# Mutating a minibinder against an MbtK/IucB-like acyltransferase

The target is an acyltransferase MbtK/IucB-like conserved domain-containing protein from Pseudomonadota.

Target sequence: MTELIYPARQRPALNPDLALRDLNLDTDIAILHPWYQMDYAHFWNMQNMTPEATRAFYADALASGAMRAYMGFYRGEPAFVVERYEPRLDEVSTRYEVADGDVGMHFFVAPSSAPIRNFTRDVLRVVMAFMFDHCQAKRVVVEPDIRNTKVHRLNHQVGFVDSAVIQLSWKTAQLSFCTASDFAQTLEG

Starting minibinder sequence: LTMYQRVLLRIEEVMVKLFRAQGNKKNVKKIKKAAKKFMKKAKKSDDQLEVVKEFVDYTFETFDVDEDYKILLKSIVFRFKRNSN

Modelled complex:
């Protein structure tokens, strides 16, 4: 089992039950793949795939150096996944001018039979802190589908500011940015 | 346009931008001509995914594409692979 690289308890404002480690291709695809096939996951865009295709996607992306992936845990149980990507090496770079220190992010929270109040917001806060603390982002870049209204609300809660609506090859997306300062202000009481 | 047709156009856009930055007018013409050919083929095809794969193969075989551009094109192709299993 790969050692944790980001226990959220290290920052007082974060939910202390959350943690991240590097994705493990030998163990994690069996967890992630079923999550991705659910109707709940259609905006994640990993449906209608074999487990082997899911593994190949991550293996290829990780080998290229354009993306890193991290498994997220709640009280030691798999609960979410984070992708960190280089916008200069992604299609998004054809739709906006990438600035130094821009780091792209996708996250997915597993469905739960026992809903936890504000869990997805708590996860997103940990992900944002991780991006600034560990990934050395100056500005986090996201491009969710314009139809995904839930994630747009969550993004605004953690400090994202909407920019252009952009046309990518496989979706129309709301480009949005969050600086370290924007994020930090959402944590101040 | 279908998702696969948009992928063809985005590959063309990336390659045109590269060749224009190099001042390579010959390769701009060549990729534009190829993109038209593959688009016509895609519009007639029951398997547009395969046509996209053929265009990617043509691009990598025909042009000396540096590693950063290969990664960029693969980012487009990775998403198409995710959608087309």
């Amino acid at each position: 089992m790969t050692e944790l690289i980001y226990p959220a308890r290290q920052r007082p404002a974060l939910n202390p039950d959350l943690a991240l480690r590097d994705l493990n291709l030998d163990t994690d695809i069996a967890i992630l793949h079923p999550w991705y096939q659910m109707d709940y996951a259609h905006f994640w865009n990993m449906q209608n795939m074999t487990p082997e295709a899911t593994r190949a996607f991550y293996a290829d992306a990780l080998a290229s150096g354009a993306m890193r992936a991290y498994m997220g845990f709640y009280r030691g149980e798999p609960a979410f996944v984070v992708e960190r990507y280089e916008p200069r090496l992604d299609e998004v770079s054809t739709r906006y001018e990438v600035a130094d220190g821009d780091v792209g992010m996708h996250f997915f929270v597993a469905p739960s039979s026992a809903p936890i109040r504000n869990f997805t917001r708590d996860v997103l806060r940990v992900v944002m802190a991780f991006m600034f603390d560990h990934c050395q982002a100056k500005r986090v870049v996201v491009e969710p589908d314009i139809r995904n209204t839930k994630v747009h609300r969550l993004n605004h809660q953690v400090g994202f500011v909407d920019s252009a609506v952009i046309q990518l090859s496989w979706k129309t997306a709301q480009l949005s940015f969050c600086t370290a300062s924007d994020f930090a202000q959402t944590l101040e009481g | 346009l279908t998702m696969y047709q948009r992928v063809l156009l985005r590959i063309e856009e990336v390659m045109v931008k590269l060749f224009r930055a190099q001042g390579n007018k010959k390769n701009v013409k060549k990729i534009k001509k190829a993109a038209k050919k593959f688009m016509k083929k895609a519009k007639k095809s029951d398997d547009q995914l395969e046509v996209v794969k053929e265009f990617v193969d043509y691009t990598f075989e025909t042009f000396d594409v540096d590693e950063d551009y290969k990664i960029l094109l693969k980012s487009i192709v990775f998403r198409f692979k995710r959608n087309s299993n």

Nothing here is measured: every structure and every effect on binding is a computed prediction.

## The target's stretch from D90 to R95

Is binding gained or reduced with R79M, in helix 4 of the binder?

Result: Reduced, and greatly so, in the prediction. R79 forms salt bridges with the target's D90 and E143 and rests against its W170. Methionine keeps the tryptophan contact but cannot pair with either acid, and binder R6 also loses its hydrogen bond to the backbone of target S169. In this sequence, the mutation seems to give up polar contacts for nothing in return. The starting design remains the parent sequence, the best so far and the basis for the next mutant.

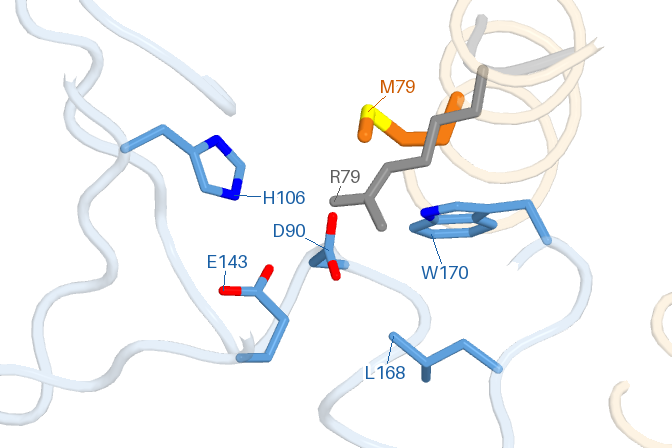
R79M with target D90, E143 and W170, showing the old side chain in gray, the new one in orange and target residues in blue. Here and below, any dashes link polar atoms that lie close in one sampled model; only those that persist from model to model count as bonds in the text.

Does E13Y, in binder helix 1, leave binding increased, decreased or unchanged?

Result: Decreased, by a large predicted margin. E13 makes a salt bridge with target R95, whereas tyrosine finds no lasting partner. The hydrogen bonds from binder R6 and R10 to the target backbone disappear too, which suggests that the charge pair helps hold helix 1 in place. E13 stays.

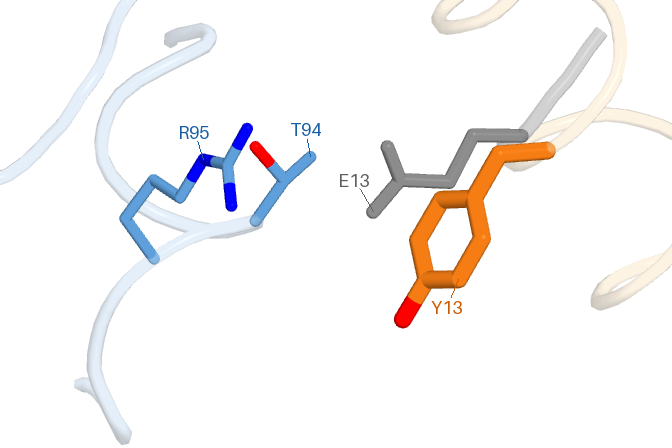
E13Y beside target T94 and R95.

Suppose helix 4 carries L72F. Does the design become a poorer binder?

Result: Yes, it is predicted to be a far poorer one. L72 lies against target D90, and with phenylalanine there the binder cannot be placed on the target with confidence. The ring may be too bulky for the space, though there are no reliable new contacts to confirm this. The parent sequence keeps leucine.

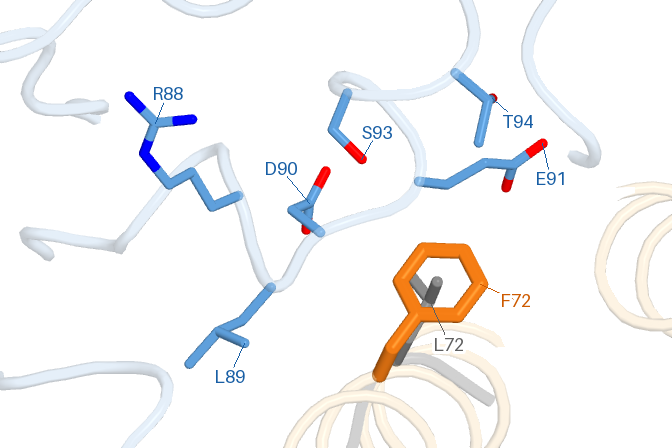
L72F with nearby target residues, including L89, D90 and E91.

What happens to binding in the R10V mutant, altered in helix 1?

Result: It is predicted to go up. R10 touches target E91 and T94, forms a salt bridge with that glutamate and donates a hydrogen bond to the backbone of target Q167, but it also brings a positive charge close to target R95. Valine keeps only the packing against E91. Elsewhere, binder I71 and S75 lose contacts with target S64 and E91 respectively, and binder K17 comes near R95. Relief from repulsion at position 10, or a better fit for a compact side chain, may outweigh these costs. R10V joins the parent sequence.

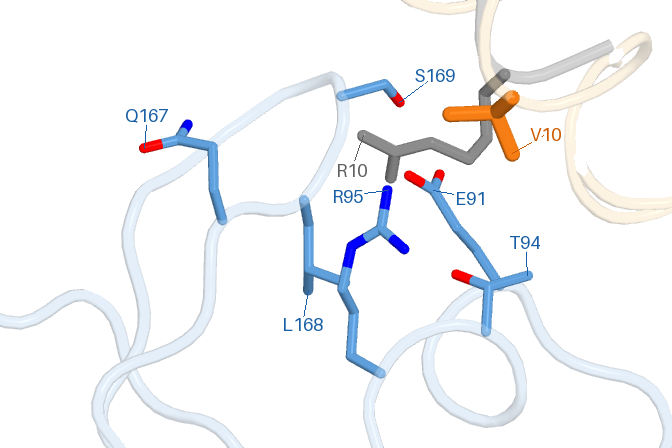
R10V among target E91, T94, R95 and Q167.

## The target loops bearing S169, W170 and M46

Is binding gained or reduced when helix 1 also carries R6L?

Result: Reduced, according to the prediction. Both side chains touch target S169, but only arginine can hydrogen-bond to its backbone. Losing that bond probably explains the decline, which comes even though binder K17 is no longer near the like charge of target R95. R6 is retained.

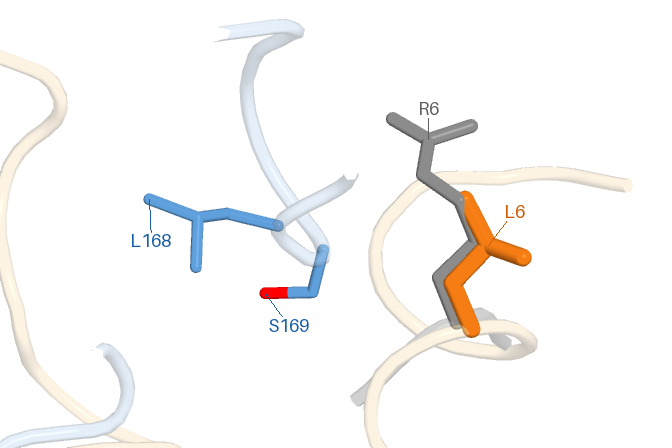
R6L next to target L168 and S169.

How would you classify binding after R79Y in helix 4: increased, decreased or unchanged?

Result: Decreased, as modelled. In the current parent sequence, R79 pairs with target D90 and leans on target W170. Tyrosine gives up both interactions and only grazes D90, perhaps because its rigid ring cannot follow the path of a flexible chain. Binder F78 gains contact with target F57, but that does not appear to compensate, and the mutation is dropped.

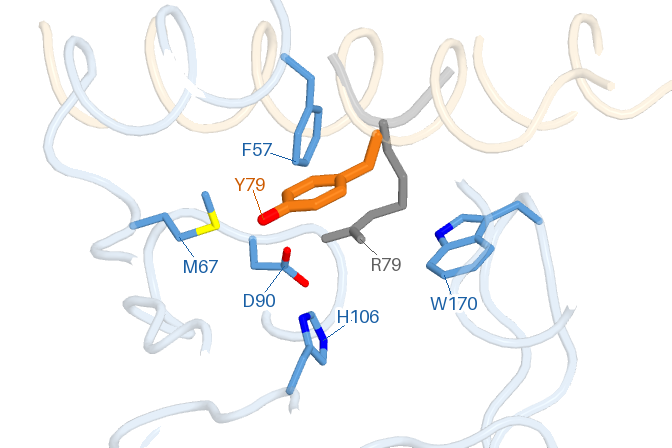
R79Y with target F57, D90 and W170.

If V7L is introduced into helix 1, does the binder get poorer?

Result: Yes, poorer binding is expected. V7 only brushes target S169, while the longer leucine packs against it, as binder F80 now does too. These added contacts do not explain the decline, but they show that more contact need not mean a better design. V7 stays.

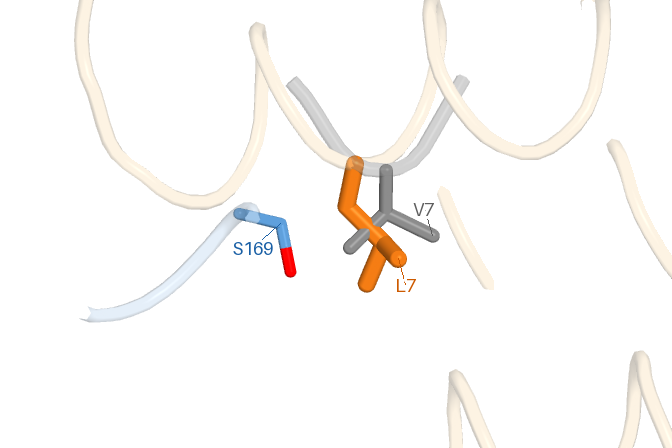
V7L beside target S169.

What happens to binding with R82Q, near the end of helix 4?

Result: It is predicted to stay about the same. R82 hydrogen-bonds to the backbone of the target's W44, lies against its M46 and F57, and forms a salt bridge with its E83. Glutamine merely skims target N45, M46 and Q47. The binder shifts, however, and its I71 regains contact with target S64, so the new placement may offset the losses. With no clear gain, the parent sequence keeps R82.

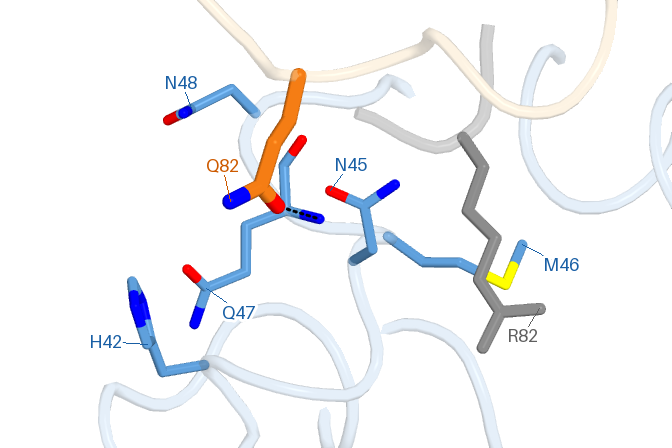
R82Q near target N45, M46 and Q47, with the old binder superimposed on the new pose.

## Helix 1 opposite the target's R95

Is binding gained or reduced with the binder mutation E13N?

Result: Reduced, with a steep predicted fall. Asparagine is polar, but it is neutral and shorter than glutamate, and it makes no stable contact to replace the salt bridge with target R95. Binder R6 also stops packing against target S169. Polarity alone appears insufficient here, and the mutant is set aside.

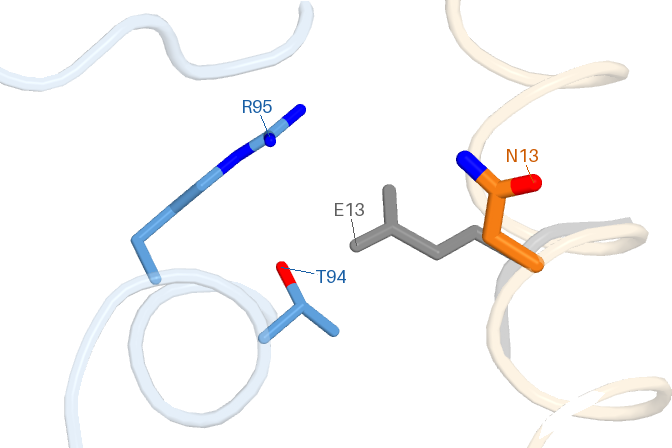
E13N with target T94 and R95.

With E13G at the same position, is binding increased, decreased or unchanged?

Result: Decreased, and again the computed loss is large. Glycine has no side chain to offer target R95, and it tends to destabilize helices. An aromatic ring, a small amide and now glycine all fare badly, so the simplest inference is that the missing salt bridge is the common cause. The parent sequence still differs from the start only by R10V.

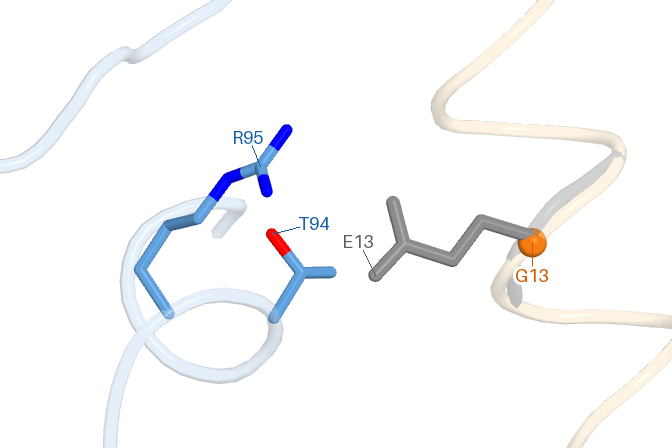
E13G opposite target T94 and R95.

## The margins of the interface

Suppose F80L is present in helix 4. Is this a poorer binder?

Result: No, it is predicted to be a better one. Neither phenylalanine nor leucine holds a consistent contact with the target, so the effect is presumably indirect. Binder F78 now meets target F57, and binder K17 is no longer close to target R95. The smaller side chain may let the helices settle more favorably. F80L is carried forward alongside R10V.

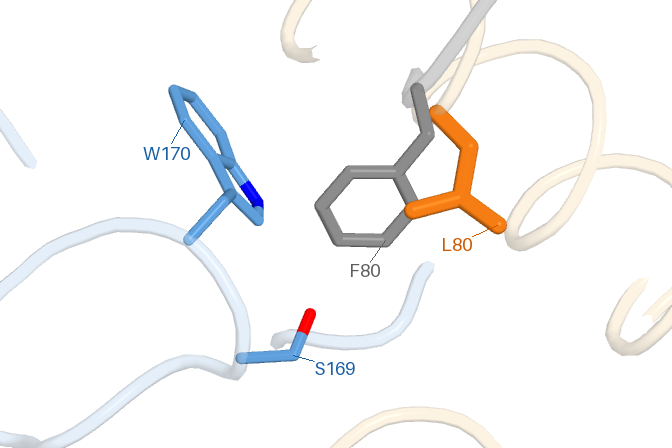
F80L with target S169 and W170.

What becomes of binding in the V14Y mutant, changed in helix 1?

Result: It is expected to go down. Valine and tyrosine each make only glancing contact with target T94, so the contacts leave this outcome unexplained. The larger ring brings no extra packing against the target, and V14 is kept.

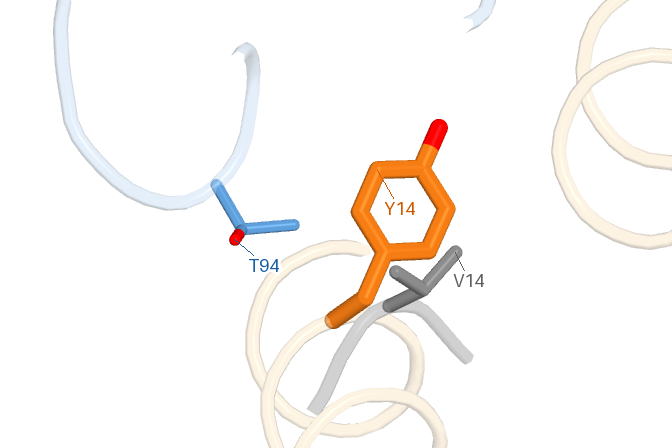
V14Y beside target T94.

## Along helix 4

Is binding gained or reduced with R79M, now that the parent sequence carries R10V and F80L?

Result: Gained, the prediction says. In this background R79 pairs only with target D90, without the E143 and W170 contacts it has in the starting design. Methionine trades that salt bridge for packing against target F57 and W170, aromatic partners well suited to its flexible, nonpolar chain. Binder I71 also regains target S64, while binder R82 loses a contact with target N45.

The mutation that is so costly in the starting design thus helps here, plausibly because arginine has less to lose and methionine now reaches F57. No mutant shows whether this reversal depends on R10V, F80L or both. R79M enters the parent sequence.

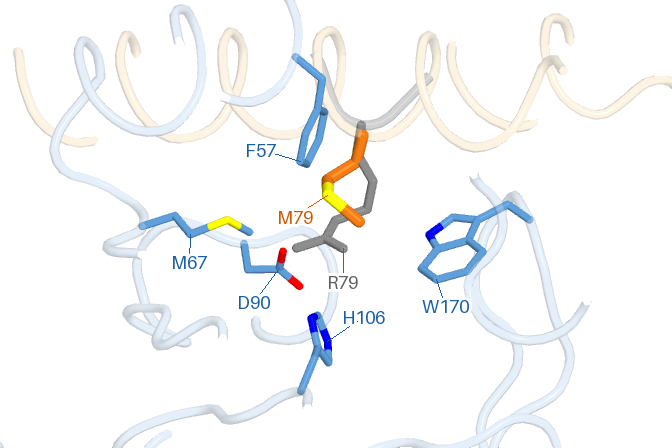
R79M among target F57, M67, D90 and W170.

Would you class binding as increased, decreased or unchanged with L72V in the binder?

Result: Decreased, and sharply, in the prediction. L72 spans target L89 and D90, whereas the shorter valine reaches only L89, and binder I71 loses target S64. Taken with the phenylalanine mutant, this suggests a site that is particular about leucine's length and shape. L72 stays.

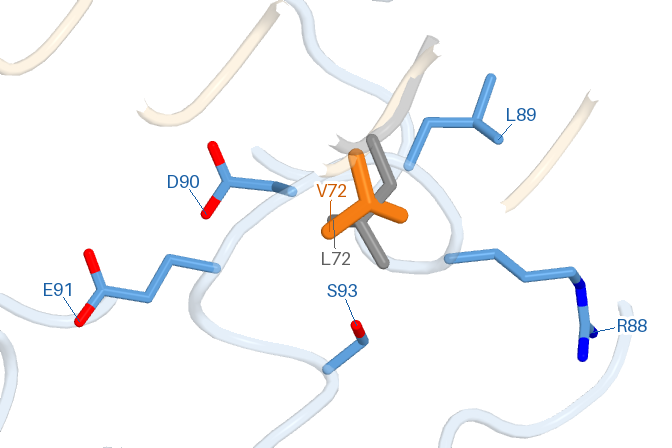
L72V with nearby target residues, including L89 and D90.

Does the design become a poorer binder if it carries Y69K?

Result: No, it is predicted to be about as good as before. Neither tyrosine nor lysine engages the target steadily, which probably explains why such different chemistry is tolerated. Binder R82 recovers its contact with target N45 without clear benefit, and the mutation is not adopted.

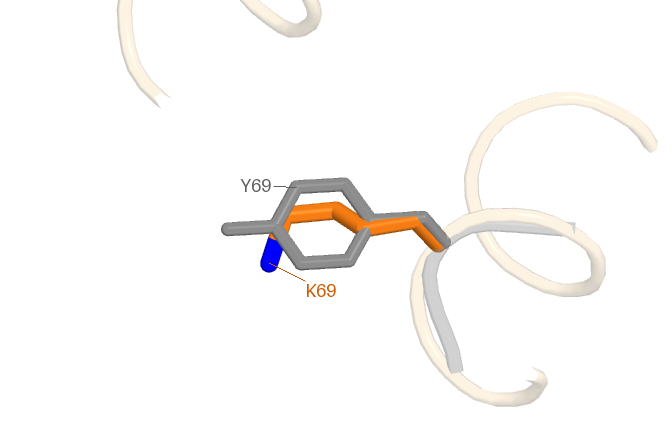
Y69K on the binder, with no target residue near enough to be drawn.

## The interface as a whole

The best design carries R10V, R79M and F80L. It is predicted to bind far better than the starting design, and its interface is modelled with confidence.

Final sequence: LTMYQRVLLVIEEVMVKLFRAQGNKKNVKKIKKAAKKFMKKAKKSDDQLEVVKEFVDYTFETFDVDEDYKILLKSIVFMLKRNSN

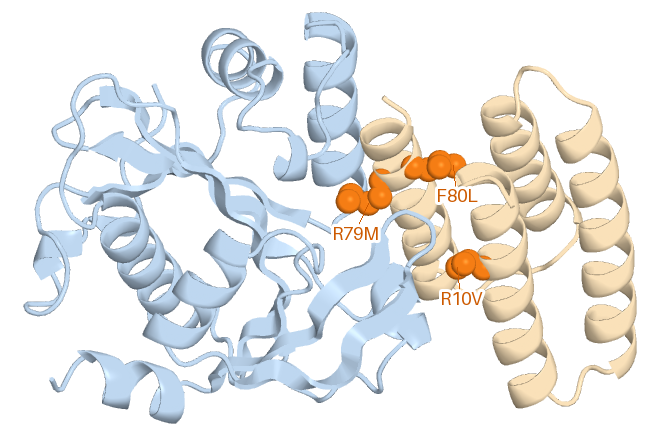
The final complex, with the target in pale blue, the binder in pale orange and the side chains changed by R10V, R79M and F80L as orange spheres.

On binder helix 1, the predictions favor glutamate at position 13 to pair with target R95, arginine at 6 to hydrogen-bond to the backbone of target S169, and a compact valine at 10 against target E91. On helix 4, they favor leucine at 72 across target L89 and D90, and leucine over phenylalanine at 80. With V10 and L80 in place, they prefer methionine at 79, against target F57 and W170.

Other modelled contacts are untested by mutation, including binder M3 and N83 with target W170, binder I71 with target S64 and L89, binder F78 with target F57, D60 and A61, and the salt bridge from binder K81 to target D60. Binder R82 is well connected, yet glutamine does about as well.

The predictions argue against removing the binder's acid at 13, placing arginine at 10 near target R95, exchanging leucine at 72 for a bulkier or shorter residue, putting tyrosine at 79, or enlarging the valines at 7 and 14. They favor giving up the charge at 79 only where additional nonpolar packing takes its place.